User: The target is the Bromo domain-containing protein from Mucochytrium quahogii.

Target sequence: MKIGGRGSSSSNKRLRIKMNDFDDPASKKKRVGGDIDASDTLAKANYEQSRLEQVLEEAVDKLTRCKFPNAPFKHSGYPFGNPFAVRLERHGNVVPDEYFDVIKDPCDLAKIKERVRTGYYTSFKMFETDVKLIIKNSYDFHQGPTLMAKLTKHFENFSKNVLGSAKSKLLSQK

Starting minibinder: MTAEEEAKILTKDVIDDDNILTVNGRTREFNGDQLMNLYLSVVTYFERGHTKEEVLDKLAKKLPR

Modelled complex:
């Protein structure tokens, strides 16, 4: 719909008998507007944060459901999942021994999902940065023509689609 | 034999149909994401030239006792 708020230019100065516009409502409006503007600003920020979190929750759920074409050896219905969705903790992990010595800022989709749920992300860029950190860490650790590097490229391509869609949803709501 | 093929064989030998890994009498149940991580770590070890015996030792250390 094109009838957006174009074509209205208001706050034009009223022309009275040159007695000027010095009863300008701006000063009165400034006082009232300040209180209302602060309340309206907070309400808008809460709405935008809630919308952001909804979009990011959908995005991280899609990233978690990424399918990997080189997944392995058992029959159909086999529960092989997403290697980027395992919470990376120093103990109890099955990653190679030196992983936490090489990768100084580990990140995974379980961490990102928790950050979405707890309101840690206040912008799309913060979320995007963490998703890209997963990918960077994987390339940093798995150099050369390894299977994990191939799967990382697959996840990177998939993530570009998910991130682009999420960003588009956020922009279209403004 | 490729690292992927070796990893597939080893993983099939040590993971049962209930996704329980058993190595040297130690066991651990895996969910699907952890199972994928396990397989990829085994592939990585074989890509680096580790022997089957070395890989089994590395896996056993990740299982609770």
């Amino acid at each position: 719909m094109k009838i957006g708020g174009r074509g209205s230019s208001s706050s034009n100065k009223r022309l009275r008998i040159k007695m000027n516009d010095f009863d300008d409502p701006a000063s009165k409006k400034k006082r009232v507007g300040g209180d209302i503007d602060a309340s309206d600003t907070l309400a808008k920020a809460n709405y935008e944060q809630s919308r952001l979190e909804q979009v990011l929750e959908e995005a991280v759920d899609k990233l978690t459901r990424c399918k990997f074409p080189n997944a392995p050896f058992k029959h159909s219905g086999y529960p092989f999942g997403n290697p980027f969705a395992v919470r990376l903790e120093r103990h109890g992990n099955v990653v190679p021994d030196e992983y936490f010595d090489v990768i100084k800022d580990p990140c995974d989709l379980a961490k990102i999902k928790e950050r979405v749920r707890t309101g840690y992300y206040t912008s799309f860029k913060m979320f995007e940065t963490d998703v890209k950190l997963i990918i960077k860490n994987s390339y940093d650790f798995h150099q050369g023509p390894t299977l994990m590097a191939k799967l990382t490229k697959h996840f990177e391509n998939f993530s570009k689609n998910v991130l682009g869609s999420a960003k588009s949803k956020l922009l279209s709501q403004k | 034999m490729t690292a992927e093929e070796e990893a597939k064989i080893l993983t099939k030998d040590v993971i049962d149909d209930d996704n329980i890994l058993t190595v040297n009498g130690r066991t651990r149940e895996f969910n699907g994401d952890q199972l994928m991580n396990l397989y990829l770590s085994v592939v990585t070890y074989f890509e680096r030239g580790h022997t089957k015996e070395e890989v089994l030792d590395k896996l056993a250390k990740k299982l609770p006792r």

Advisor: Every structure and binding outcome here comes from computation, not experiment.

User: What does Leu38→Lys do to the binder?

Advisor: Predicted affinity decreases sharply. Leu38, in helix 2, grazes target Val94, whereas lysine grazes target Asn93. The pose shifts and binder Phe30 loses Val94, suggesting that a charge is unwelcome beside this nonpolar contact.

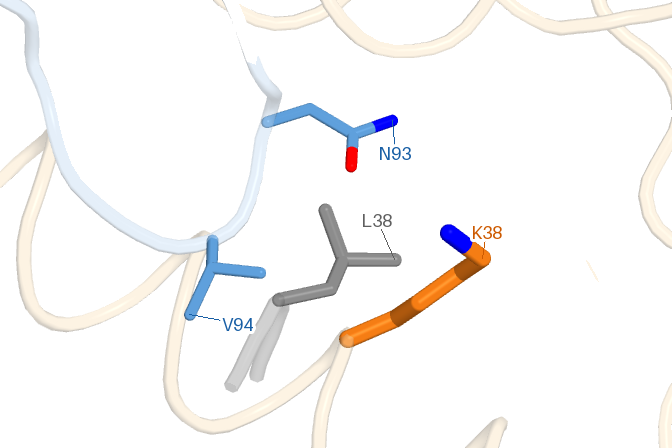
Leu38→Lys, with the old side chain gray, the new one orange, and target Asn93 and Val94 blue. These views use one predicted model apiece and draw its polar contacts as dashes; a bond that most other predictions lack is treated as absent in the text.

User: And Lys62→Val?

Advisor: Predicted affinity holds steady. This helix 3 position keeps its packing on target Val94 but loses a hydrogen bond to Val95's backbone and a salt bridge to Asp97. New contacts from binder Thr44 and Arg48 may compensate.

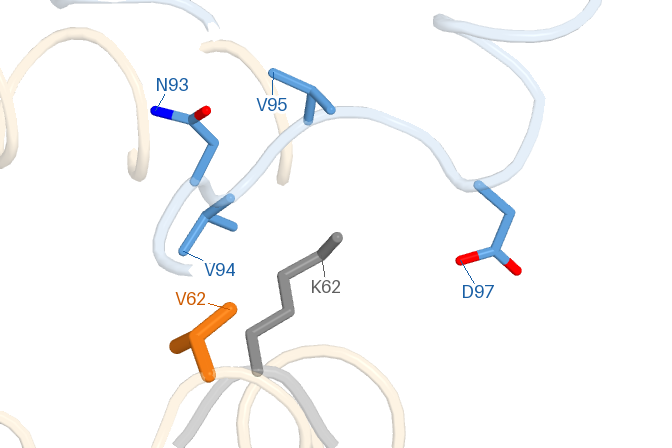
Lys62→Val beside target Val94, Val95 and Asp97.

User: How does Thr44→Leu fare?

Advisor: There is little change in predicted affinity. Threonine in helix 2 rests against target Pro96, while leucine only brushes Pro96, Phe141 and His142, so its bulk apparently finds no snug fit.

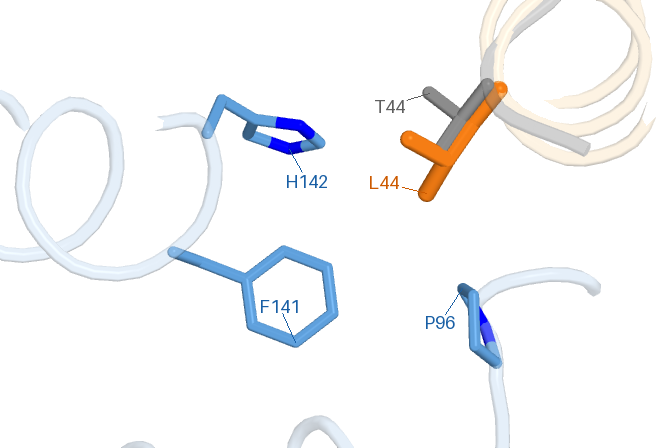
Thr44→Leu near target Pro96, Phe141 and His142.

User: What about Asp33→Asn?

Advisor: The mutant roughly matches the incumbent, still the starting design, in predicted affinity. Both helix 2 residues touch target Asn82 and hydrogen-bond to its backbone, so the charge seems dispensable.

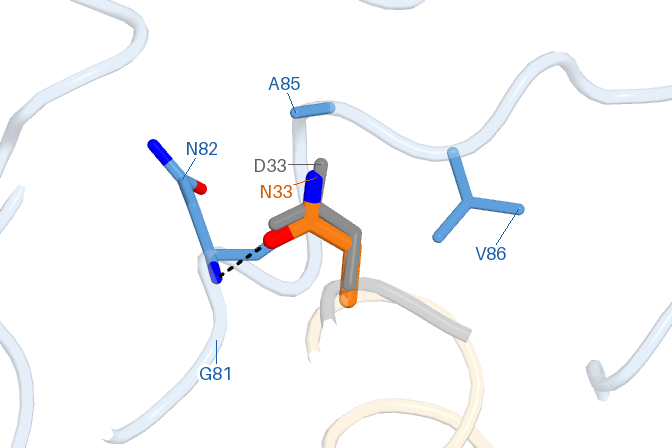
Asp33→Asn with target Gly81, Asn82, Ala85 and Val86.

User: And Glu47→Gln?

Advisor: Predicted affinity decreases greatly. Glu47, in helix 2, lies against target Thr146 and hydrogen-bonds to Leu147's backbone; glutamine merely skims Thr146. Leu147 begins a target helix, where exposed backbone NH groups plausibly favor a carboxylate over a neutral amide.

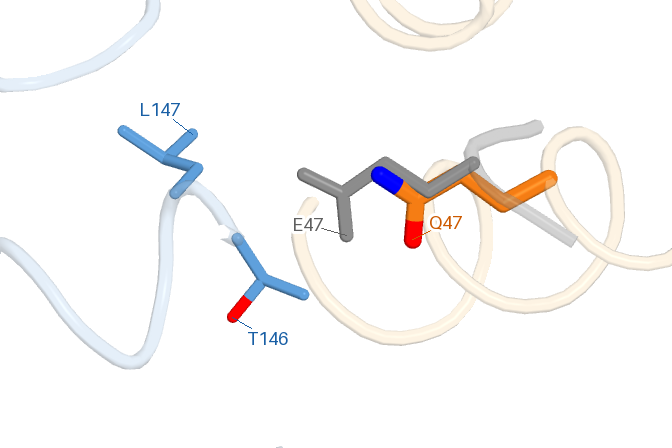
Glu47→Gln beside target Thr146 and Leu147.

User: What happens with Lys8→Val?

Advisor: This swap decreases predicted affinity. The helix 1 side chain moves from target Pro72 to Phe73, and binder Lys62 loses its salt bridge. Short, branched valine may be a poor substitute for lysine's flexible chain.

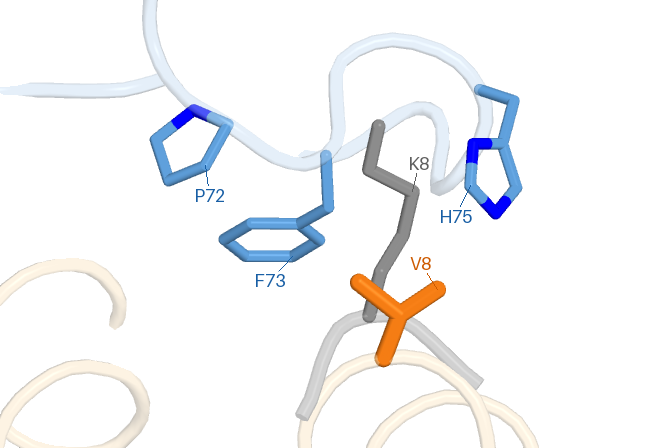
Lys8→Val near target Pro72, Phe73 and His75.

User: How about Ile15→Trp?

Advisor: Predicted affinity is essentially unchanged. The loop isoleucine has no lasting partner, and tryptophan reaches target Phe73. Binder Lys12 loses that same ring, however, so one contact may simply replace another.

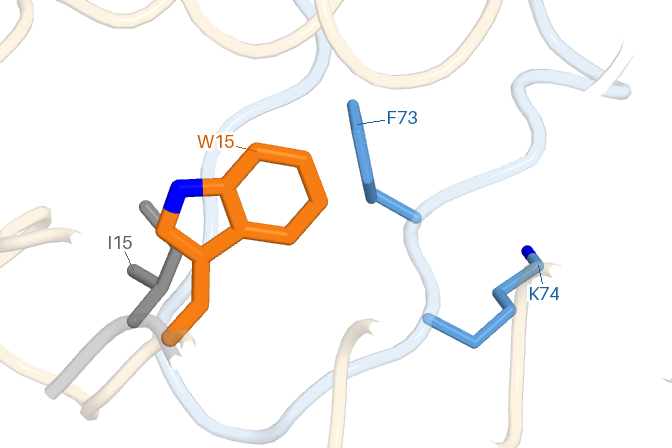
Ile15→Trp with target Phe73 and Lys74.

User: What does Glu47→Trp do?

Advisor: It decreases predicted affinity. Tryptophan gives up target Thr146 and the Leu147 backbone bond for a glancing touch on Gln143. Its ring cannot replace glutamate as a hydrogen-bond acceptor, a likely reason.

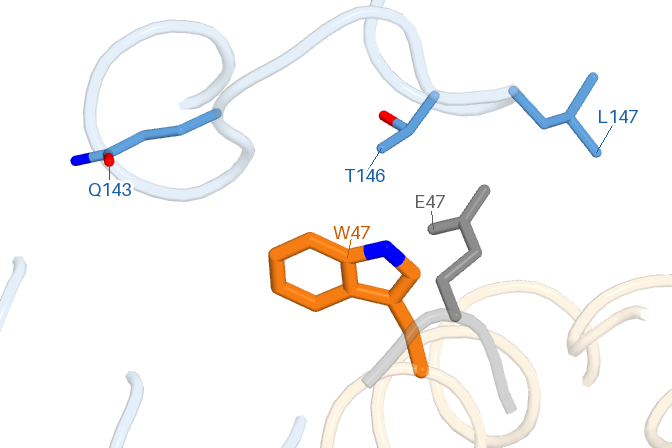
Glu47→Trp near target Gln143, Thr146 and Leu147.

User: And Lys8→Leu?

Advisor: Predicted affinity decreases. Leucine meets target Ser76 instead of Pro72, and binder Thr11 and Lys12 lose target Phe73. Both valine and leucine abandon Pro72, hinting that lysine's reach matters more than added hydrophobicity.

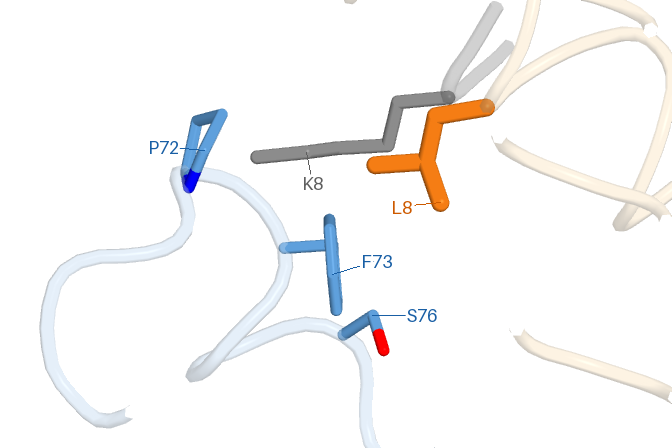
Lys8→Leu with target Pro72, Phe73 and Ser76.

User: What comes of Ser41→Arg?

Advisor: A large decrease in predicted affinity. Ser41, in helix 2, hydrogen-bonds to target Val94's backbone and nestles against Pro96. Arginine probably cannot fit, though the mutant's placement is too uncertain to assign contacts.

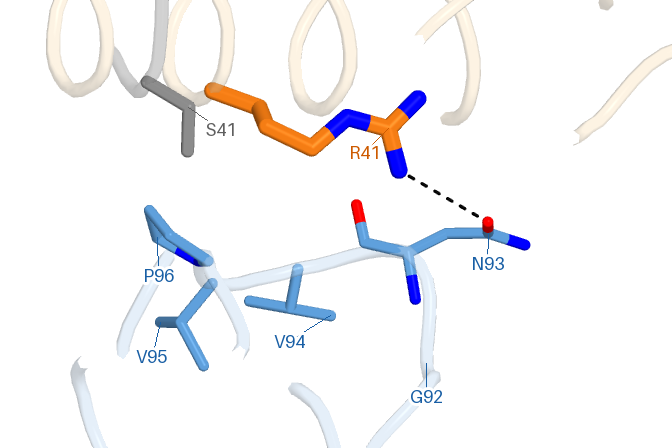
Ser41→Arg beside target Gly92 through Pro96.

User: How does Leu35→Ala fare?

Advisor: Predicted affinity stays about level. In helix 2, leucine touches target Phe80, while alanine touches Phe73. A large side chain seems unnecessary here.

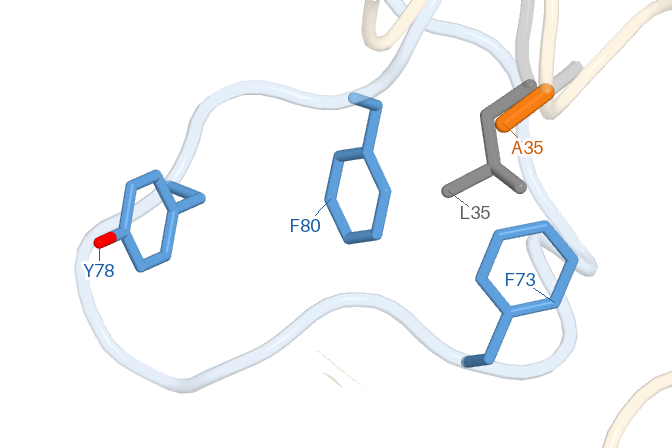
Leu35→Ala with target Phe73, Tyr78 and Phe80.

User: And Ser41→Pro?

Advisor: Predicted affinity decreases steeply, and no reliable binding arrangement emerges. Proline lacks serine's hydroxyl for bonding to target Val94's backbone, and may also distort binder helix 2.

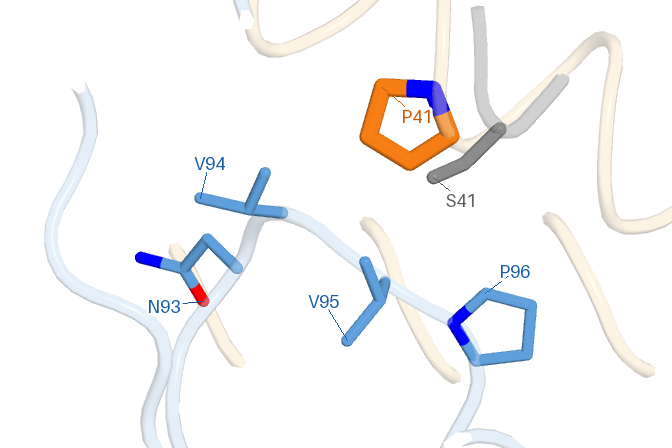
Ser41→Pro beside target Asn93 through Pro96.

User: What about Glu4→Gly?

Advisor: The mutant shows decreased predicted affinity. Glu4, in helix 1, leans on target Leu147, whereas glycine holds no stable contact. Both lost packing and glycine's low helix propensity could contribute.

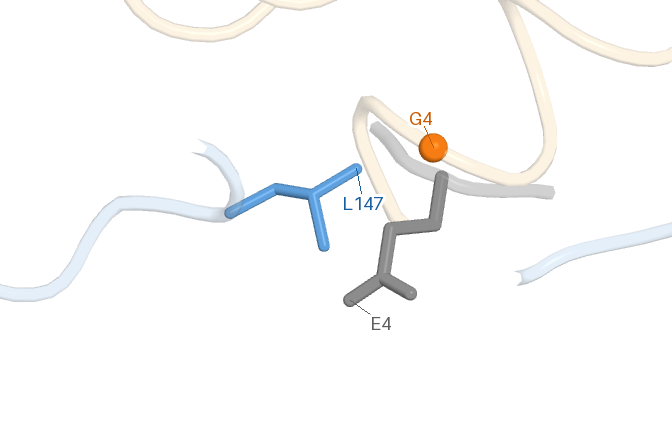
Glu4→Gly near target Leu147.

User: And Glu47→Asp?

Advisor: Predicted affinity decreases. Aspartate keeps the charge but, one carbon shorter, loses target Thr146 and Leu147. This position seems to need both charge and reach, although its contacts don't explain why glutamine costs more than aspartate or tryptophan.

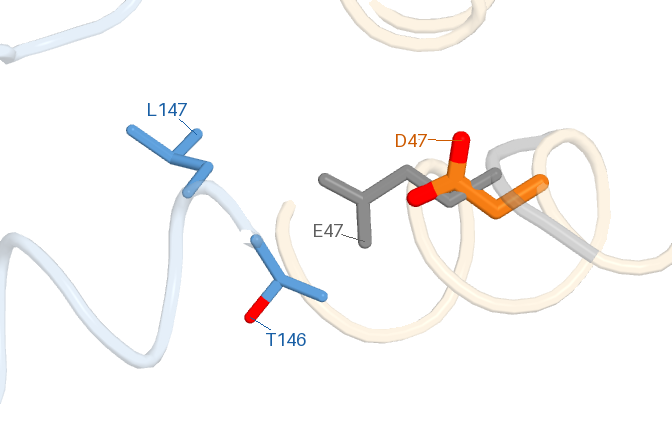
Glu47→Asp with target Thr146 and Leu147.

User: What does Asn19→Tyr do?

Advisor: It leaves predicted affinity much the same. Asparagine in strand 1 has no consistent partner, while tyrosine reaches target His75. Losses elsewhere, including binder Asn37's contact with target Val86, may offset the gain.

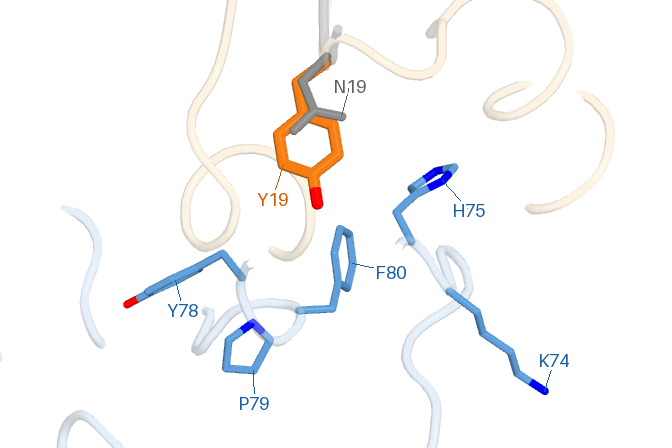
Asn19→Tyr near target His75, Tyr78 and Phe80.

User: How about Arg28→Leu?

Advisor: Predicted affinity increases, and this mutant becomes the incumbent. Arginine in strand 2 hydrogen-bonds to target Gly92's backbone, yet leucine makes no persistent target contact. The benefit may be indirect: binder Thr44, Arg48 and Leu59 gain contacts with target His142, Phe141 and Val94, respectively. Others disappear, so the cause remains uncertain.

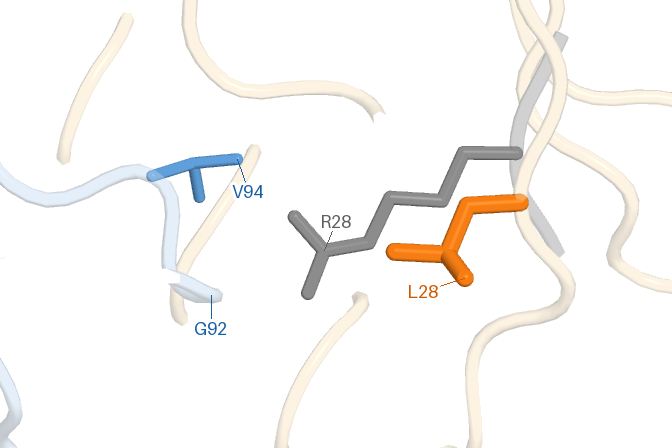
Arg28→Leu with target Gly92 and Val94.

User: What happens with Lys62→Met?

Advisor: Against the new incumbent, predicted affinity decreases. Methionine lies along target Val94, Val95 and Pro96 but forfeits the Val95 backbone bond and Asp97 salt bridge. Valine loses those too without penalty in the starting design, so their loss alone is an incomplete explanation.

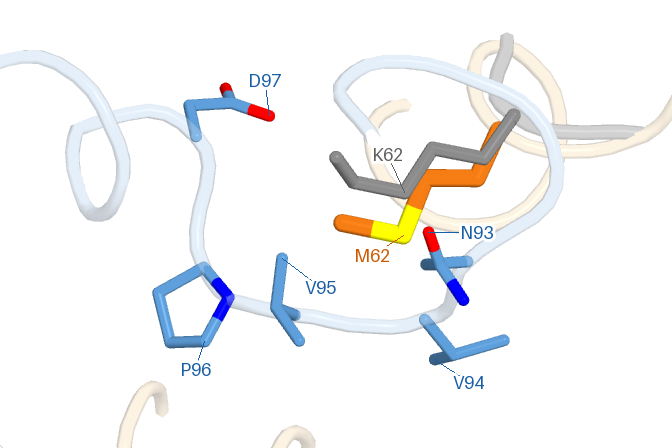
Lys62→Met beside target Asn93 through Asp97.

User: And Asn37→Leu?

Advisor: The swap increases predicted affinity and joins Arg28→Leu in the incumbent. Before it, Asn37 in helix 2 touches only target Val86; leucine contacts Pro83, Val86, Val94 and Val95. This nonpolar patch plausibly suits a hydrocarbon better than an amide, which is costly to strip of water. Binder Gln34 also gains a hydrogen bond to target His91.

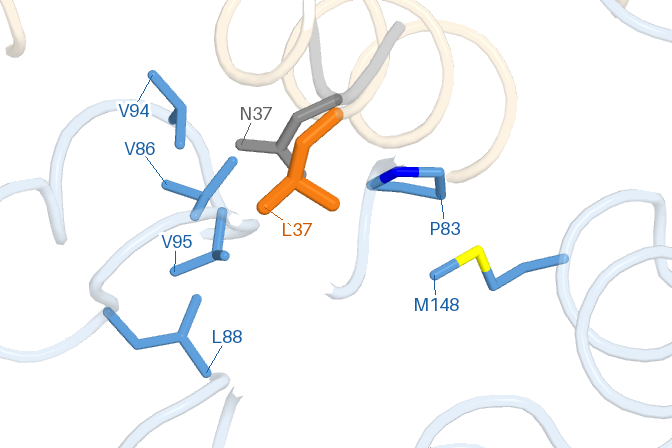
Asn37→Leu among target Pro83, Val86, Val94 and Val95.

User: How does Met36→Thr fare?

Advisor: Predicted affinity hardly moves, so the incumbent keeps Met36 in helix 2. Threonine retains target Gly81 and Pro83, trades Ala71 for Phe80, and hydrogen-bonds to Gly81's backbone, apparently an even exchange.

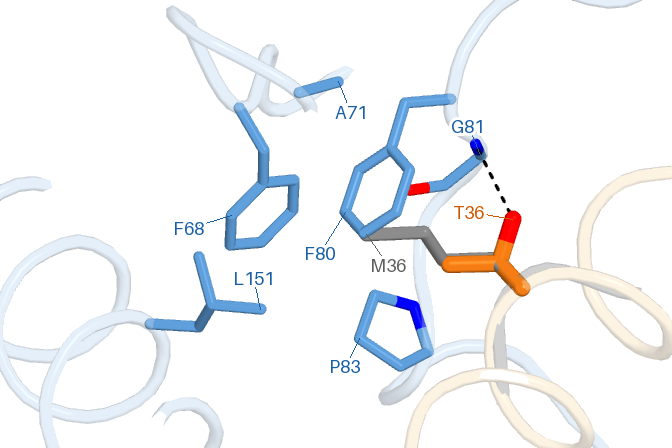
Met36→Thr with target Ala71, Phe80, Gly81 and Pro83.

User: Which design is best overall?

Advisor: Arg28→Leu + Asn37→Leu, with a large increase in predicted affinity over the start and a confidently modelled interface.

Final sequence: MTAEEEAKILTKDVIDDDNILTVNGRTLEFNGDQLMLLYLSVVTYFERGHTKEEVLDKLAKKLPR

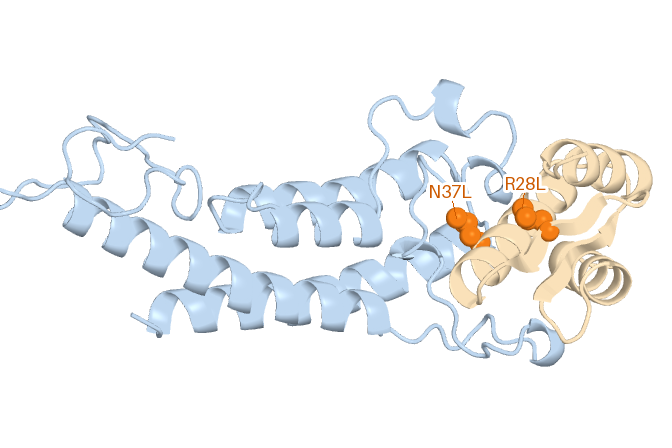
The final complex, with the target pale blue, the binder pale orange, and the Arg28→Leu + Asn37→Leu side chains as orange spheres.

User: What does this target want from a binder?

Advisor: The predictions favor an interface built on binder helix 2, with a nonpolar center. Binder Leu37 covers target Pro83, Val86, Val94 and Val95, and binder Leu38 adjoins Val94. Binder Leu40, never swapped, meets target Pro83, Leu147, Met148 and Leu151.

Around that center, they favor precisely sized partners for the target's backbone: small Ser41 for target Val94, and long, negatively charged Glu47 for target Leu147. Elsewhere on the binder, they prefer leucine to arginine at 28 and support keeping Glu4 and Lys8. Positions 15, 19, 33, 35, 36 and 44 each tolerate the one swap tried.

They argue against lysine at binder position 38, arginine or proline at 41, methionine at 62, and shortening or neutralizing Glu47. Added hydrophobicity is no general remedy: it is favored at 37, where it meets a cluster of nonpolar target residues, but disfavored at 8.